Q: A histidine sits among lysines and arginines on a target helix, beside strands bearing valines. The target is a DUF4258 domain-containing protein from Chitinophagaceae: MGKQKYTYLLAILVLAVLFWINRGQRGDAGSKAPAGAGSGGYESMIDRQGARLIFSKHARCRMGCRQIDEQEVREIIASGRINADKVEDSRKGISIPLEGVTRDGQRVRIVVAPKKNREMVLVTVIDLDTEWACECP

The starting minibinder, 72 residues long, is: DDDFDDFFDLIFFQYMNSIFENAGFEDAFENGNTTTTTSEIRAILKKHGLTLDDYREYLRYREYRRERGLLA

A model of the two together, with the target as the first chain:
Amino acid sequence: MGKQKYTYLLAILVLAVLFWINRGQRGDAGSKAPAGAGSGGYESMIDRQGARLIFSKHARCRMGCRQIDEQEVREIIASGRINADKVEDSRKGISIPLEGVTRDGQRVRIVVAPKKNREMVLVTVIDLDTEWACECP
Amino acid sequence: DDDFDDFFDLIFFQYMNSIFENAGFEDAFENGNTTTTTSEIRAILKKHGLTLDDYREYLRYREYRRERGLLA
């Protein structure tokens, strides 16, 4: 009766134990904290006071046909939630959506493009519940 | 062309362009291939809360830039 069988059984058990230990430690070895939830990085780009908010021709037309006035736009900029999942970030600039509910109960998304000197361009306004027909140029 | 001389209308174009580039449409437009179906376009627009009116404006602005040699 050689010790050969016990050697193989010990080796297999040791390897299994090491494999289980390495699995657990390997799961911790590349500790990459999940990116913080929400909009922390985008928040710093937004001027909630809207001191230099610039209205594009496109945005003004969409405000008219979608019945979202300037006061409502400014209220959503002041207190709306950044929707980080809908941010469009490209080499040519970034567009950040702010969402909220107007006084009239419209659910809206206000898309702004931050620029230099605390300027923000209003890119568009979106009614999240109703599709409005627009006869904009 | 008074309709598109506003610098800030460029920003809407760039916003729409980013949406469609991320959806993989750039090669079709560059090759002149228009096989993208209306249903695919409507799905992208709906995902972002946009309408066919927005898409029509994007296409008109893209044509405006193409006529001036501003599209690669």

How do they meet?

A: The binder's first helix runs from that histidine, His58, across the strands, while its fourth offers acids to target Arg62 and Arg66. Structures and binding effects alike are computed, not measured, and may be mistaken.

Q: The first trial makes D3T, K47R, D53E and R60K. Binder Asp3 grazes target Lys57; the others hydrogen-bond to target Lys86, Arg62, Cys134 and Pro137. Would you say affinity goes up or down?

A: Neither, by prediction, so the start remains the running best. Binder Glu53 keeps target Cys134 and Lys60 loses Pro137; gains and losses may balance.

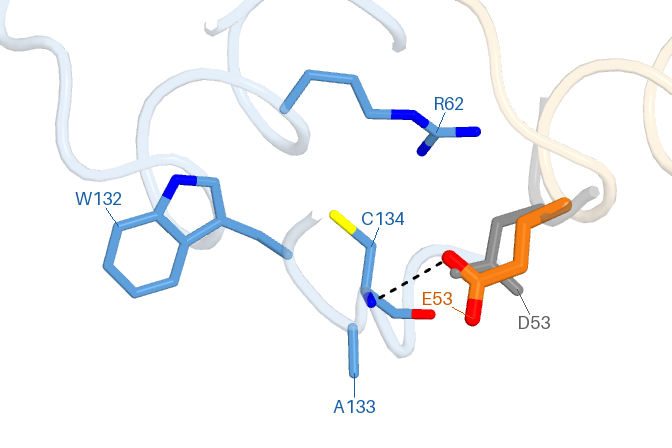
D53E near target Arg62 and Cys134, with the old side chain gray, the new orange and target residues blue. Dashes in these pictures mark polar contacts in a single prediction; the description keeps to bonds found in a majority of the models.

Q: In what direction, if any, would D3Y with A72P move binding? Binder Asp3 only brushes the target, and Ala72 has no lasting contact.

A: Upward, as modelled, and both carry forward. Binder Tyr3 lies against target Lys115, while Phe4 replaces Phe8 on target Ile54 and Ser56. A ring against lysine's carbon chain may help, though neither change is isolated.

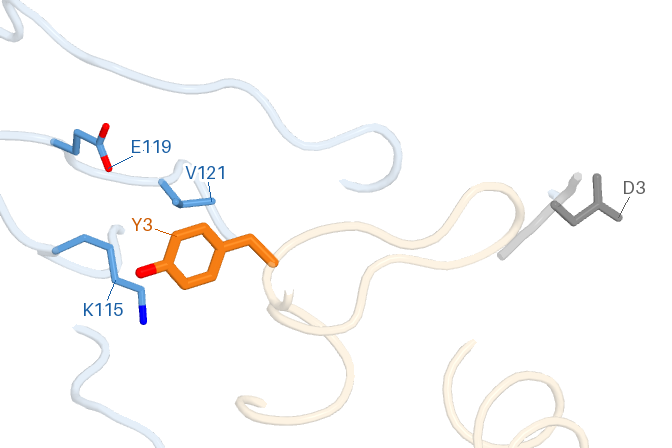
D3Y near target Lys115 and Val121, with the old binder laid onto the new pose.

Q: Is binding gained or reduced with I19V, D53E, D54E and R60L? Binder Ile19 touches target Glu88, Asp54 pairs with Arg62 and Arg66, and the others hold Cys134 and Pro137.

A: Greatly reduced, in prediction, with no reliable placement. Disturbed salt bridges are one possible cause.

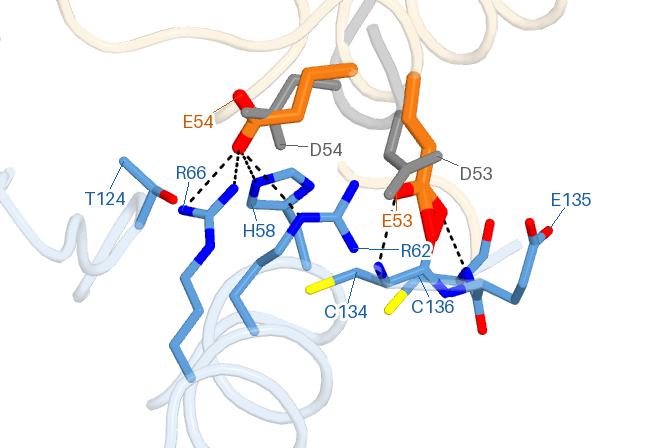
D53E and D54E near target Arg62, Arg66 and Cys134.

Q: Binder Asp9 hydrogen-bonds to the backbone of target Lys57 and His58, and Phe12 rests on His58 and Thr124. I'd welcome your opinion on whether D9S with F12L pushes affinity up or down.

A: Far down, as computed, and no dependable complex emerges. The smaller side chains may fall short around His58.

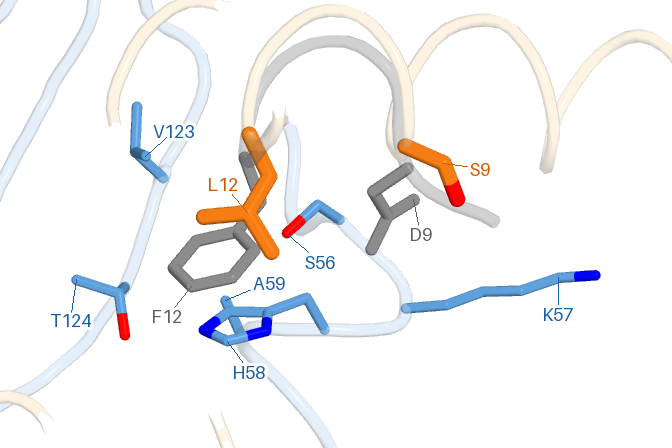
D9S and F12L, laid onto the earlier pose, near target Lys57 and His58.

Q: Which way, if any, would Y3W with Y15L move binding? Binder Tyr3 meets target Lys115, and Tyr15 covers Glu88, Ser95, Val111 and Val123.

A: Steeply downward, in prediction, leaving the pose uncertain. Leucine perhaps cannot cover the strands as tyrosine's ring does.

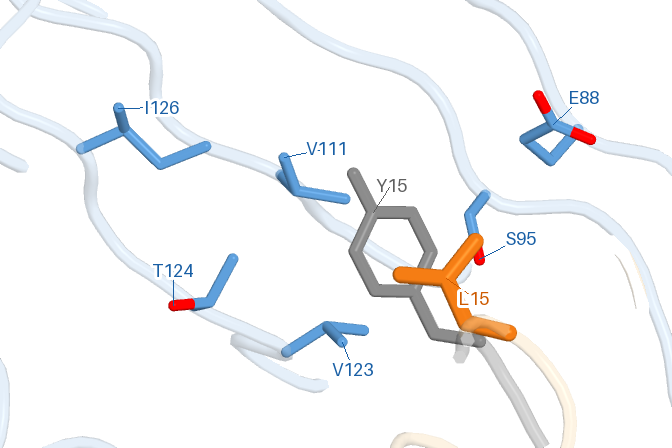
Y15L near target Glu88, Ser95, Val111 and Val123.

Q: Is binding gained or reduced with F7W and E57I? Binder Phe7 skims target Lys57; binder Glu57 hydrogen-bonds to target His58 and pairs with Arg62.

A: Predicted binding is much reduced. Binder Trp7 finds no stable partner, and Ile57 touches target Pro137. Losing the carboxylate's polar bonds plausibly hurts.

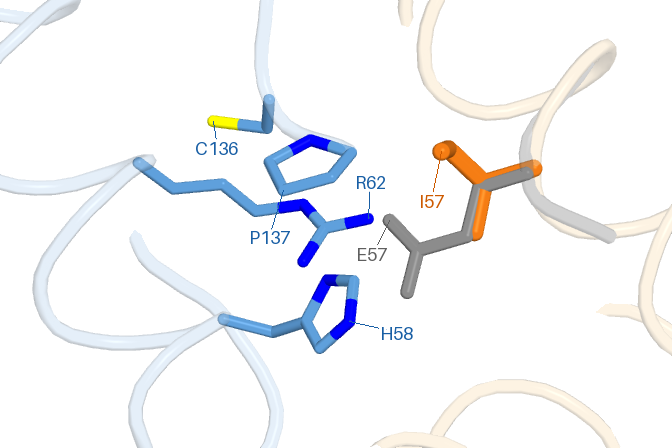
E57I near target His58, Arg62 and Pro137.

Q: Do F4L, F7L, Y15E and I19L push affinity up or down? The phenylalanines lie by target Ile54, Ser56 and Lys57; the other two share target Glu88.

A: Sharply down, as modelled, without a trustworthy pose. Binder Glu15 would put charge beside valines and another acid, which may contribute.

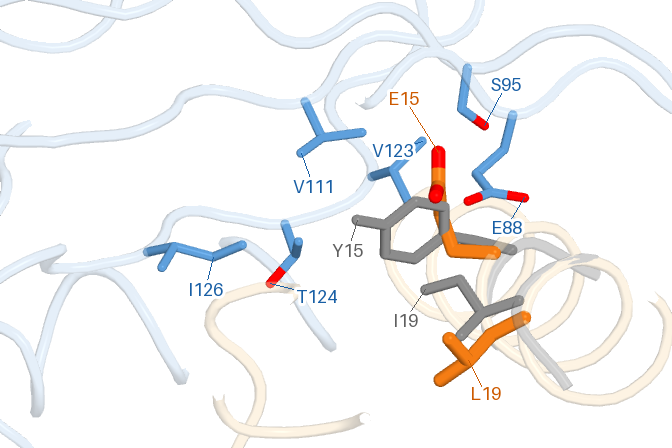
Y15E and I19L, laid onto the earlier pose, near target Glu88 and Val111.

Q: Where would Y3Q, D5G, D9L and D53E move binding? The old residues' target partners include, respectively, Lys115, Lys57 (faintly), His58 and Cys134.

A: Far downward, by prediction, with no settled placement. Leucine's side chain cannot make binder Asp9's hydrogen bonds, one possible cause among several.

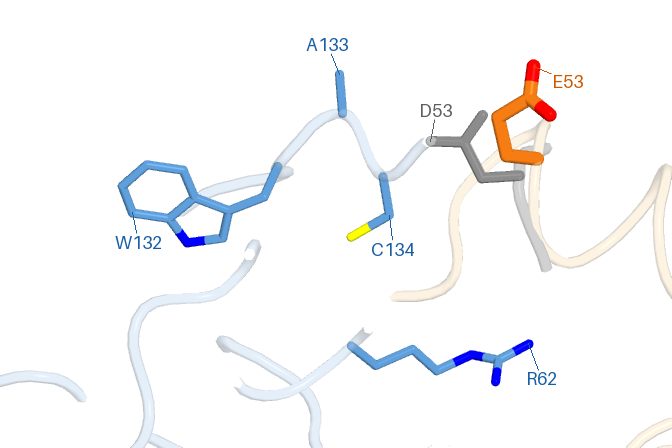
D53E near target Arg62 and Cys134.

Q: Is binding gained or reduced with D6L and D54E? Binder Asp6 bonds through its backbone to target Lys57, and Asp54 bridges Arg62 and Arg66.

A: Heavily reduced, as computed, and the pose is unresolved. Glutamate keeps the charge, so its length may matter, or the leucine may be responsible.

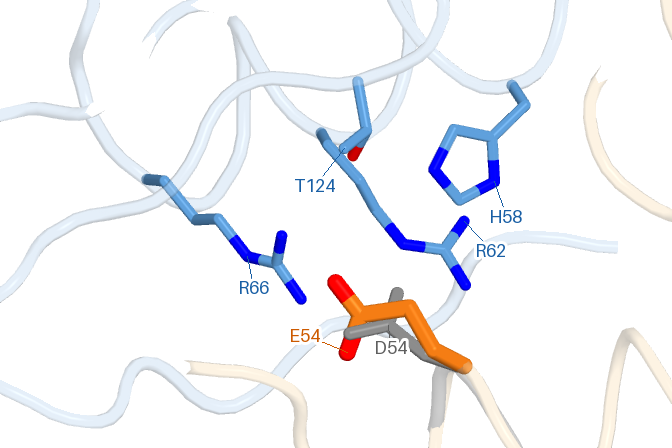
D54E, laid onto the earlier pose, near target Arg62 and Arg66.

Q: Do you expect D6P with E57F to push affinity up or down? They replace that same Asp6 and the binder glutamate holding target His58 and Arg62.

A: Down, in prediction. Binder Pro6 loses target Lys57; Phe57 still leans on His58 but forms no hydrogen bond or salt bridge, which probably costs something.

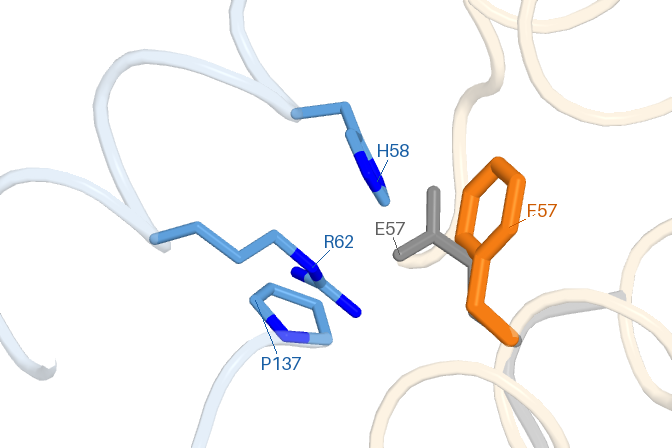
E57F near target His58 and Arg62.

Q: In what direction would D9F, F12M, N22T and E57A move binding? Binder Asn22 hydrogen-bonds to target Glu88, and the rest all touch His58.

A: Strongly downward, as modelled, with no credible arrangement. Replacing so many of the histidine's partners together may be too much.

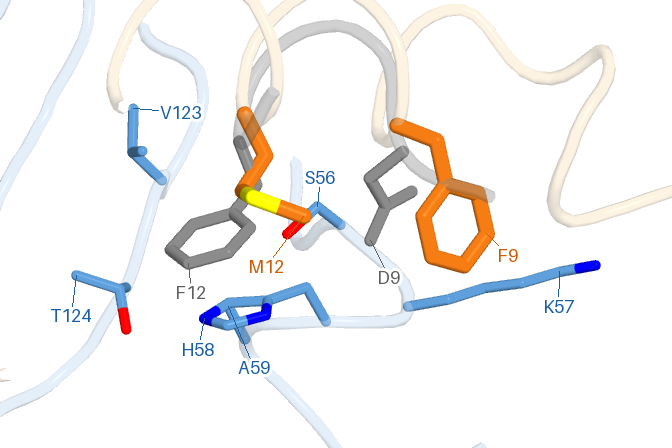
D9F and F12M, laid onto the earlier pose, near target Lys57 and His58.

Q: Is binding gained or reduced with D9N and Q14Y? Binder Asp9 holds the target backbone at Lys57 and His58, and Gln14 touches Lys92.

A: Gained, by prediction, and both join the running best. Binder Asn9 keeps those hydrogen bonds, suggesting they need no charge, and Tyr14 may offer target Lys92 more surface. Binder Tyr3 also shifts to target Lys57 and His58. Either change could be responsible.

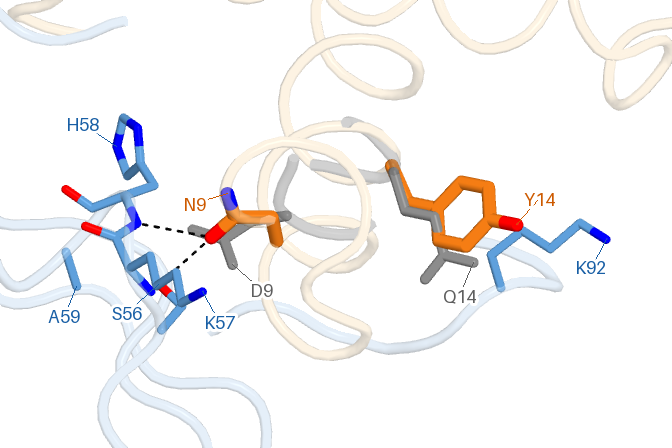
D9N and Q14Y near target Lys57, His58 and Lys92.

Q: Binder Asp2 bonds through its backbone to target Lys57, and Asn22 bonds to Glu88. In your view, does D2E with N22D push affinity up or down?

A: Far down, as computed. With no reliable pose, the contacts don't explain why.

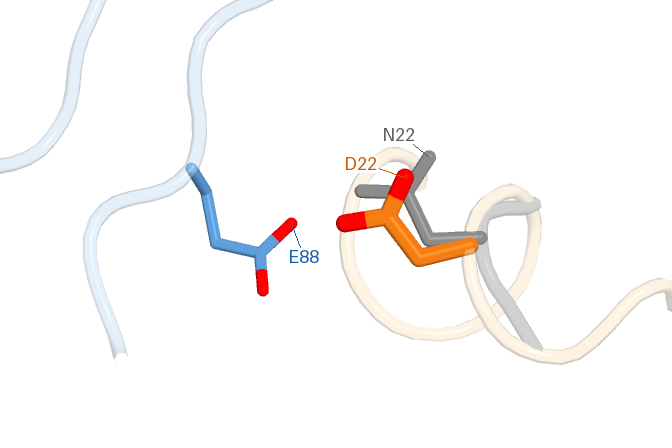
N22D, laid onto the earlier pose, near target Glu88.

Q: Which way, if any, would I11Y, N22D, T37I and S39A move binding? Binder Ile11 sits on target Val121 and Val123, Asn22 bonds to Glu88, and the others lack steady contacts.

A: Upward, in prediction, and all four are kept. Binder Tyr11 reaches target Lys92, Ala113, Lys115 and Val121, hydrogen-bonding to Lys115. That may outweigh binder Asp22 facing the like-charged Glu88, though nothing isolates it. Binder Ile37 and Ala39 remain unengaged.

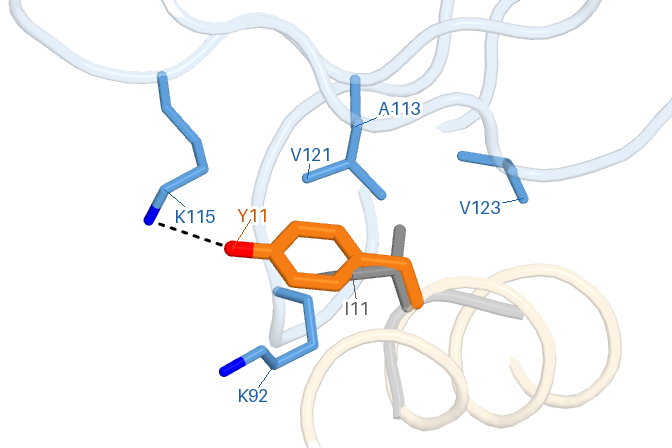
I11Y near target Lys92, Ala113, Lys115 and Val121.

Q: Is binding gained or reduced with F4W and L10Y? Binder Phe4 grazes target Pro137, and Leu10 rests against Lys92.

A: Greatly reduced, as modelled, with the placement in doubt. The larger rings may crowd the interface.

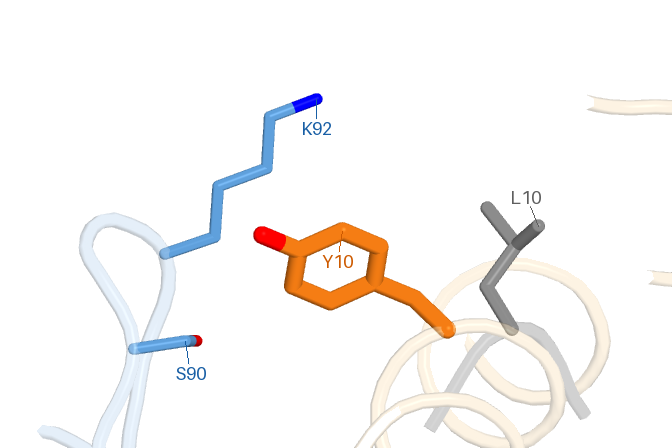
L10Y near target Ser90 and Lys92.

Q: Does D2E with K47E push affinity up or down? Binder Asp2 has its backbone bond to target Lys57, and Lys47 scarcely reaches target Lys86.

A: Neither direction, it seems from the prediction, so the running best stands. The glutamates form salt bridges with those lysines, perhaps worth little against competing water.

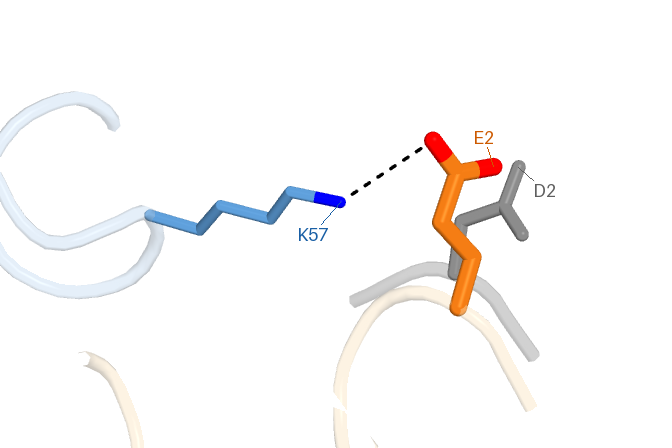
D2E near target Lys57.

Q: Which design is best overall?

A: The one carrying D3Y, D9N, I11Y, Q14Y, N22D, T37I, S39A and A72P. Its interface is confidently modelled, and it is predicted to bind far better than the start: DDYFDDFFNLYFFYYMNSIFEDAGFEDAFENGNTTTITAEIRAILKKHGLTLDDYREYLRYREYRRERGLLP

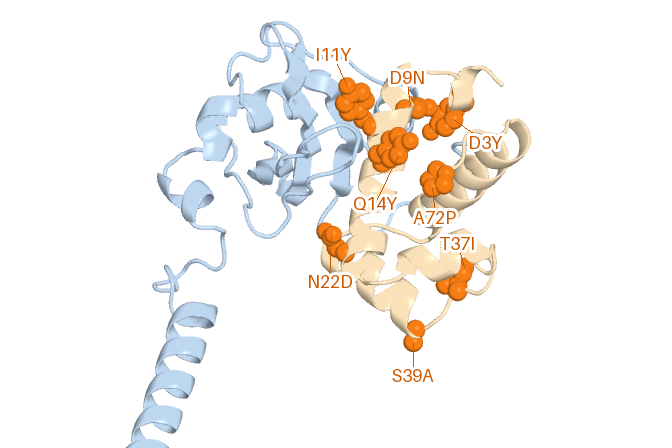
The final complex, target pale blue and binder pale orange, with side chains differing from the start as orange spheres.

Q: What does this target want from a binder?

A: The predictions favor tyrosines at binder positions 3, 11 and 14, against target lysines, and at 15, over the strand valines. Around target His58 they favor asparagine or aspartate at binder position 9, alongside Phe12. Binder Asp54 and Glu57 supply the acids for the target's arginines.

They discourage shrinking the rings at 12 and 15, putting hydrophobic residues at 9 or 57, lengthening Asp54, or enlarging 4 and 10 together, while extra salt bridges from 2 and 47 bring no evident gain. Every trial combines changes, so each preference is an inference.